# Fitting a nanobody to a RelE/ParE family toxin

This site posed a familiar chemical problem: covering hydrophobic side chains while accommodating the lysines and glutamates around them. The target was a type II toxin-antitoxin system RelE/ParE family toxin from Pseudomonadota, and the site was largely helical, with contributions from strands and loops. All structures and outcomes here were computed, and only experiments could confirm them.

Target sequence: MTVFVTKEFARFAHKFRLSADRLLRAAAEVMDGRYDADLGGGVFKQRVAREGGGKSGGFRTIVVFRAGDHSFFVHGFAKSDKANVSAKELKALRQLANVLLGFSDVELRTAQGAGELVEVVRNDEEQDG

Starting nanobody: QVQLVESGGGSVQAGGSLRLSCAASGQTDDILAMGWFRQAPGKEREGVAALIKLARFAYYADSVKGRFTVSLDNAKNTVYLQMNSLKPEDTALYYCAATEHISSREINEREFDYWGQGTQVTVSA

Here is the predicted structure of the unmutated complex.
Amino acid sequence: MTVFVTKEFARFAHKFRLSADRLLRAAAEVMDGRYDADLGGGVFKQRVAREGGGKSGGFRTIVVFRAGDHSFFVHGFAKSDKANVSAKELKALRQLANVLLGFSDVELRTAQGAGELVEVVRNDEEQDG
Amino acid sequence: QVQLVESGGGSVQAGGSLRLSCAASGQTDDILAMGWFRQAPGKEREGVAALIKLARFAYYADSVKGRFTVSLDNAKNTVYLQMNSLKPEDTALYYCAATEHISSREINEREFDYWGQGTQVTVSA
């Protein structure tokens, strides 16, 4: 399983203290067919509890793209900012999925080298590397 | 109707930098992506870079990867193209474009609905 975040989602995850372990668990749940909503076209909505928050008070909604063994976190929001993904936002997310899920492994690594994608790794693996 | 106004073009020596701007106005709520195209004399117009607004995700033609960066100021409805390490082959008329639809990873002019008038970039040896 390979998990990427966009640079914008990385800022969101840092701001709301969504750890690498939480993101990897969320991606694994989506891969197993466990998600809040299937939005079509490889686009999924999932809720992730933040560190120290309860289910009712600490959730963040995230949008995950999945194709095969790859997952991409591309959008996130708190319930206090908006209730759900609008129809216009969903259209944009599906079009982004068409672009990202069409990338070859070489194209993904190029986007990573350009800073547009960041691979999510566990802290233990970073210490070993 | 969407209007696009480019600015920031000019002349620089090879190795130099320029920053292009494209301000969008009008009915912009349905714009999903903005991009940059260029046309050198005697050549077909080609895609340079595109940005999907919601995720602020940018992607690039192979010829400019690592040298050009697209960014968005959502409050001003303005997209920028930062061009670094410029080469004489980057000389072209640069167009801003916008679309309500994009379906592939290629930066294809057929998918872009709205176009600016262009701004000239000239890179001398």

Residues are numbered sequentially along each chain, without an antibody numbering scheme. Every swap was in the nanobody, and each candidate was made from, and compared with, the best design so far.

## 1. Tyr59 to Phe

Tyr59 in CDR2 lay against the target's Val99. With Phe there, the candidate ranked about the same and was set aside. The ring touched target Val99 and Phe103, while the binder's His101 lost its hydrogen bond to target Gln95. The hydroxyl seemed dispensable.

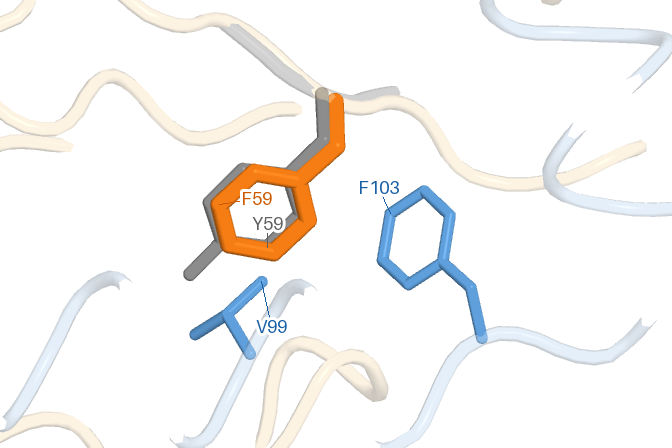
Tyr59 to Phe beside target Val99 and Phe103, with the old side chain gray, the new one orange and target residues blue. Only one of the repeated predictions is pictured each time, with dashes for its possible hydrogen bonds; only those that persist from model to model count as bonds in the text.

## 2. Phe57 to Met

Phe57 in CDR2 nestled among the target's Leu96, Leu100, Phe103, Glu116 and Leu117. Met was predicted to weaken binding and was dropped. It reached only Leu100 and Leu117, and hydrogen bonds from CDR3 to target Lys91 and Gln95 disappeared. A flexible chain probably filled this hydrophobic pocket less well than a flat ring.

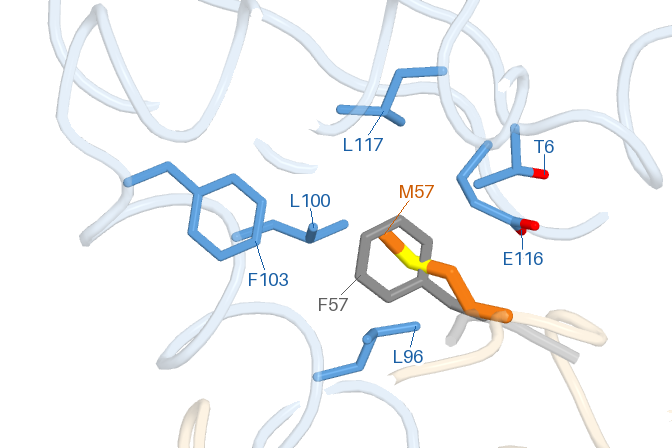
Phe57 to Met among target Leu96, Leu100, Phe103 and Leu117.

## 3. Ile102 to Leu

Ile102 in CDR3 made a backbone hydrogen bond with target Gln95. Leu left the ranking essentially unchanged, so Ile stayed. The bond survived, as suits a main-chain interaction, and added contact with Gln95 brought no evident benefit.

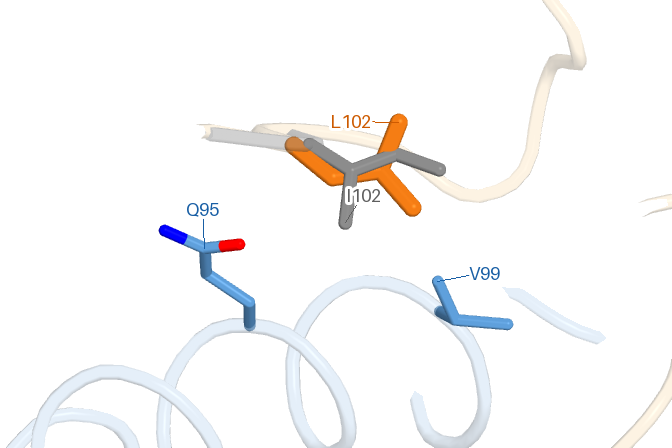
Ile102 to Leu near target Gln95 and Val99.

## 4. Leu54 to Phe and Ala58 to Arg

In CDR2, Leu54 touched the target's His75, Glu89, Ala92 and Leu93, and Ala58 made a backbone hydrogen bond with target Glu116. The double swap ranked far worse and was discarded. No reliable binding arrangement emerged. Either larger side chain might have crowded the interface, but their effects could not be separated.

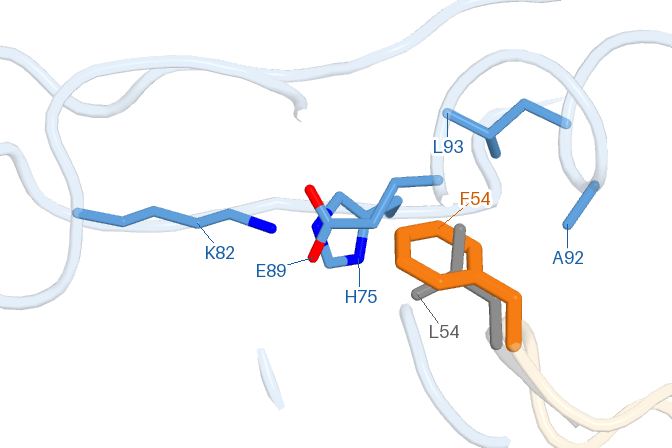
Leu54 to Phe with target His75, Glu89, Ala92 and Leu93.

## 5. Leu32 to Phe

Leu32 in CDR1 rested on the target's Lys91, Ala92 and Gln95. Phe made no appreciable difference to the ranking and was not kept. It retained Ala92 and Gln95 but lost Lys91, and CDR3 gave up hydrogen bonds to Lys91 and Gln95. There appeared to be room for a ring, though this one gained nothing.

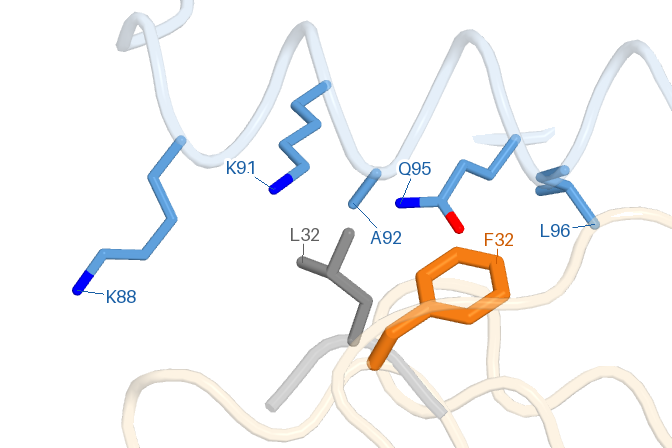
Leu32 to Phe alongside target Lys91, Ala92 and Gln95.

## 6. Ser103 to Gly

The binder's Ser103, in CDR3, only grazed target Asn98. The Gly candidate ranked about level, and Ser remained. Gly brushed Gln95 and Asn98, while nearby backbone hydrogen bonds to target Lys91 and Gln95 were lost. The serine side chain apparently contributed little.

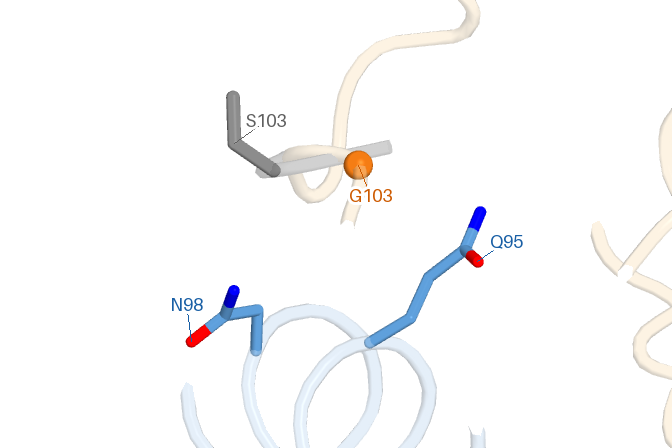
Ser103 to Gly near target Gln95 and Asn98.

## 7. Phe57 to Gly

This swap removed the ring that sat among target Leu96, Leu100, Phe103, Glu116 and Leu117. The candidate ranked far worse and went no further. The nanobody could not be placed with confidence, plausibly because Gly left the pocket empty and loosened CDR2.

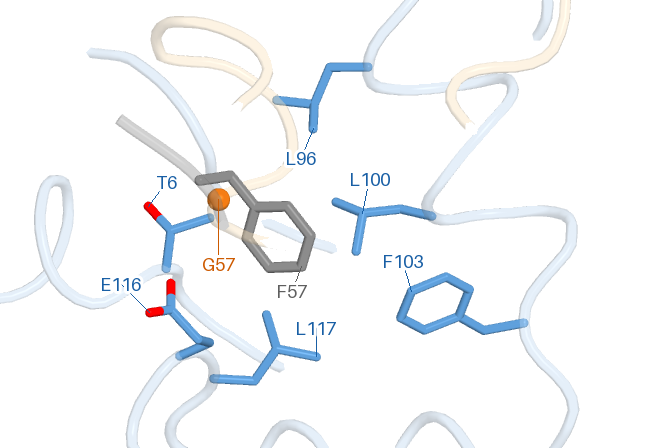
Phe57 to Gly, overlaid on the earlier design's pose, with target Leu96, Leu100, Phe103 and Leu117.

## 8. Ala55 to Phe

Ala55 in CDR2 made only glancing contact with the target's Thr6, Glu8, Val74 and Leu96. Phe was predicted to strengthen binding, and this became the best design so far. The ring settled against target His75, Ala92, Leu93 and Leu96, taking over His75 and Leu93 from the binder's Leu54. It probably buried hydrophobic surface that a methyl group could not reach.

Elsewhere, the binder's Arg56 gained a backbone hydrogen bond with target Lys7. His101 lost its bond to target Gln95, however, and framework Asp62 came close to the like charge of target Glu107.

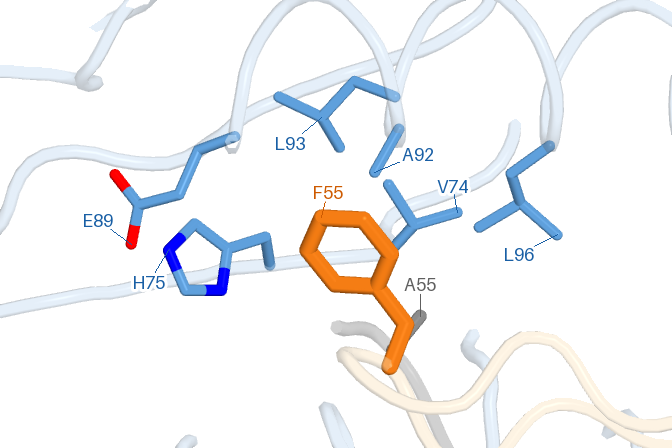
Ala55 to Phe among target His75, Ala92, Leu93 and Leu96.

## 9. Phe57 to Tyr

Phe57 now touched target Thr6 as well as its earlier pocket partners. Adding a hydroxyl was predicted to weaken binding greatly, so Phe stayed. No trustworthy pose was found. The pocket may have lacked either room for the hydroxyl or a suitable hydrogen-bonding partner.

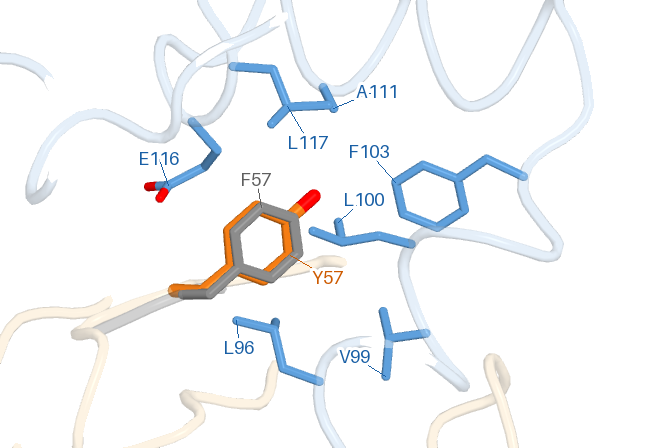
Phe57 to Tyr with target Leu96, Leu100, Phe103 and Leu117.

## 10. Ala58 to Gly

Ala58 by now lay against target Glu116 besides making its backbone hydrogen bond. Gly ranked better and was carried forward with Phe55. The bond persisted, framework Tyr60 gained contact with target Ala114, and Ile102 formed a backbone hydrogen bond with target Asn98. Losing the methyl group may have let the nanobody seat more comfortably.

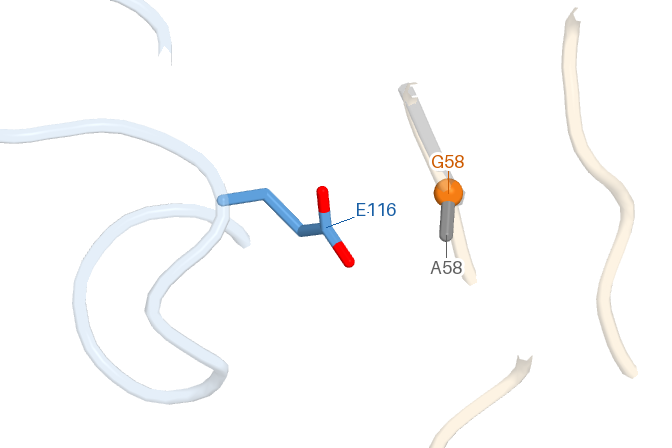
Ala58 to Gly beside target Glu116.

## 11. Gly58 to His

Gly58 met target Glu116 through its backbone hydrogen bond alone. With His, the design ranked far worse, and Gly was retained. The modelled complex was too uncertain to read contacts from, but a ring was probably hard to fit where the main chain approached the target so closely.

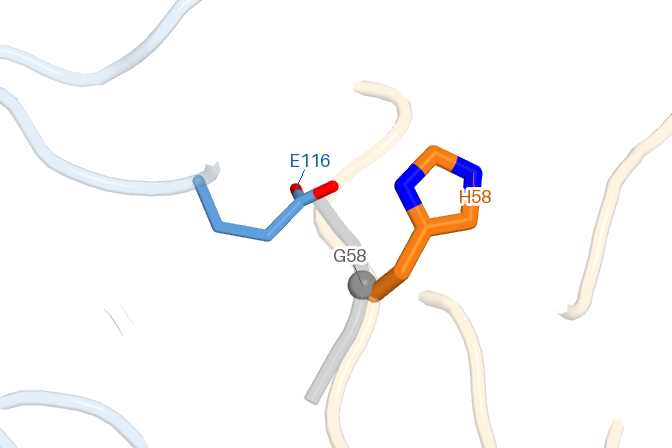
Gly58 to His beside target Glu116.

## 12. Arg56 to His and Phe57 to Lys

Arg56 in CDR2 touched target Glu8 and made a backbone hydrogen bond with Lys7, while Phe57 occupied its pocket. Together the swaps were predicted to weaken binding sharply, and neither was kept. The candidate had no dependable pose. Burying a lysine charge among leucines would be costly, although His56 could also have contributed.

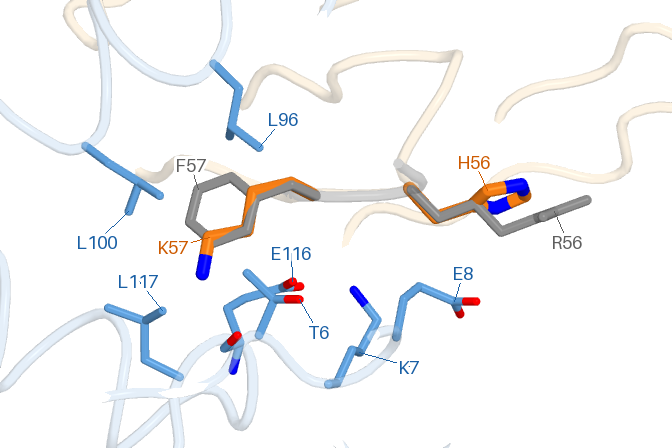
Arg56 to His and Phe57 to Lys, overlaid on the earlier design's pose, with target Lys7, Glu8, Leu96, Leu100 and Leu117.

## 13. Asp29 to Glu and Gly58 to Ile

Asp29 in CDR1 and Gly58 made backbone hydrogen bonds with target Lys88 and Glu116, respectively. This candidate ranked worse and was left behind. Both bonds remained and Ile added contact with Glu116, so the contacts did not explain the decline. A preference for a small residue at 58 would fit, but Glu29 was never tested alone.

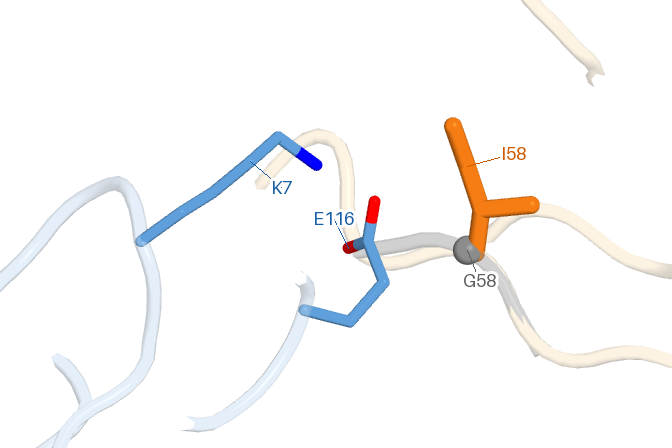
Gly58 to Ile near target Lys7 and Glu116.

## 14. Leu32 to Tyr and Arg105 to His

Leu32 now touched target Lys91 and Gln95. Arg105 in CDR3 lay over target Val99, Gly102, Phe103 and Glu107, hydrogen bonding to the Gly102 backbone and forming a salt bridge with Glu107. The pair ranked far better, making this the best design so far.

Tyr32 spread across target Lys88, Lys91, Ala92 and Gln95. His105 gave up Glu107 but kept the other contacts, including the hydrogen bond. Tyrosine may have suited the lysines' hydrocarbon stems and polar tips, and histidine may have covered its patch more compactly. Neither swap could be credited individually.

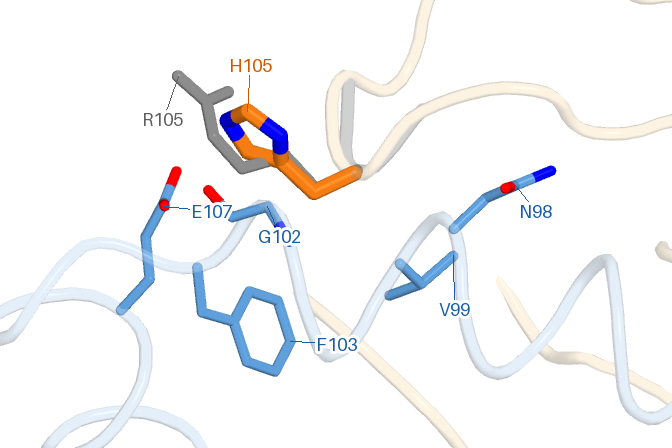
Arg105 to His with target Val99, Gly102, Phe103 and Glu107.

## 15. Leu54 to Asp and Ser103 to Leu

Leu54 rested against target Glu89 and Ala92, while Ser103 still skimmed Asn98. A large loss of binding was predicted, and both swaps were dropped. Asp54 retained only Ala92, and Leu103 made faint contact with target Gln95, Asn98 and Val99. The binder's Ile52 gained Val99, but Tyr32 lost Lys88 and Ile102 lost its bond to Asn98. Repulsion between Asp54 and Glu89 was a plausible cause, though it was not isolated.

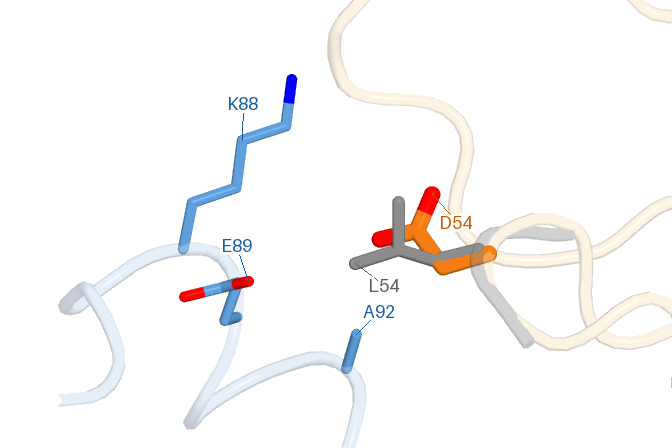
Leu54 to Asp near target Lys88, Glu89 and Ala92.

## 16. Ser103 to Tyr

Ser103 had only its marginal contact with target Asn98. Tyr ranked much the same and was not adopted. Even this large ring scarcely met Asn98, suggesting that the position lay at the interface's edge.

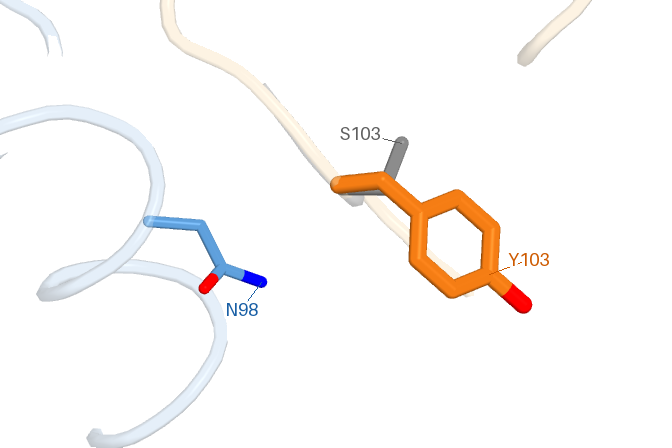
Ser103 to Tyr near target Asn98.

## What this target wants from a binder

The best design overall was candidate 14, which ranked far better than the start and had a confidently predicted interface. It carried Leu32 to Tyr, Ala55 to Phe, Ala58 to Gly and Arg105 to His.

Final nanobody: QVQLVESGGGSVQAGGSLRLSCAASGQTDDIYAMGWFRQAPGKEREGVAALIKLFRFGYYADSVKGRFTVSLDNAKNTVYLQMNSLKPEDTALYYCAATEHISSHEINEREFDYWGQGTQVTVSA

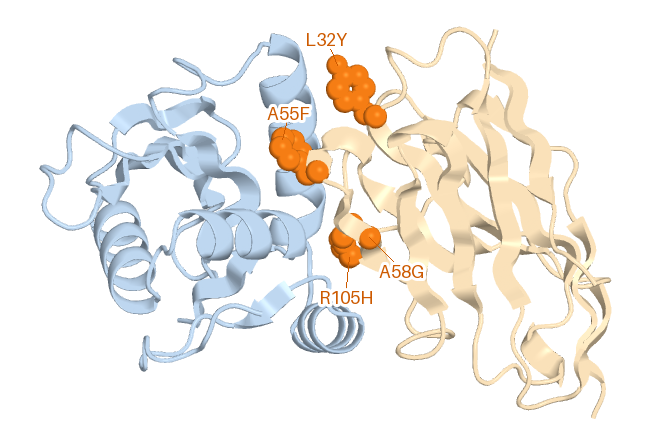
The final complex, with the target pale blue, the binder pale orange and side chains that differ from the start as orange spheres.

The predictions favored a hydrophobic CDR2 at the heart of the interface: Phe57 in the pocket lined by target Leu96, Leu100, Phe103 and Leu117, and Phe55 against His75, Ala92, Leu93 and Leu96. They favored Gly at binder position 58, where the backbone met target Glu116. On the flanks, Tyr32 and His105 were favored as a pair, even without the salt bridge to target Glu107. The modest swaps at binder positions 59 and 102, and Gly or Tyr at 103, mattered little.

The predictions argued against shrinking Phe57, making it flexible or adding a hydroxyl, and against bulk at 58. More tentatively, since those swaps came in pairs, they discouraged a charge at 57 and either a ring or an acid in place of Leu54.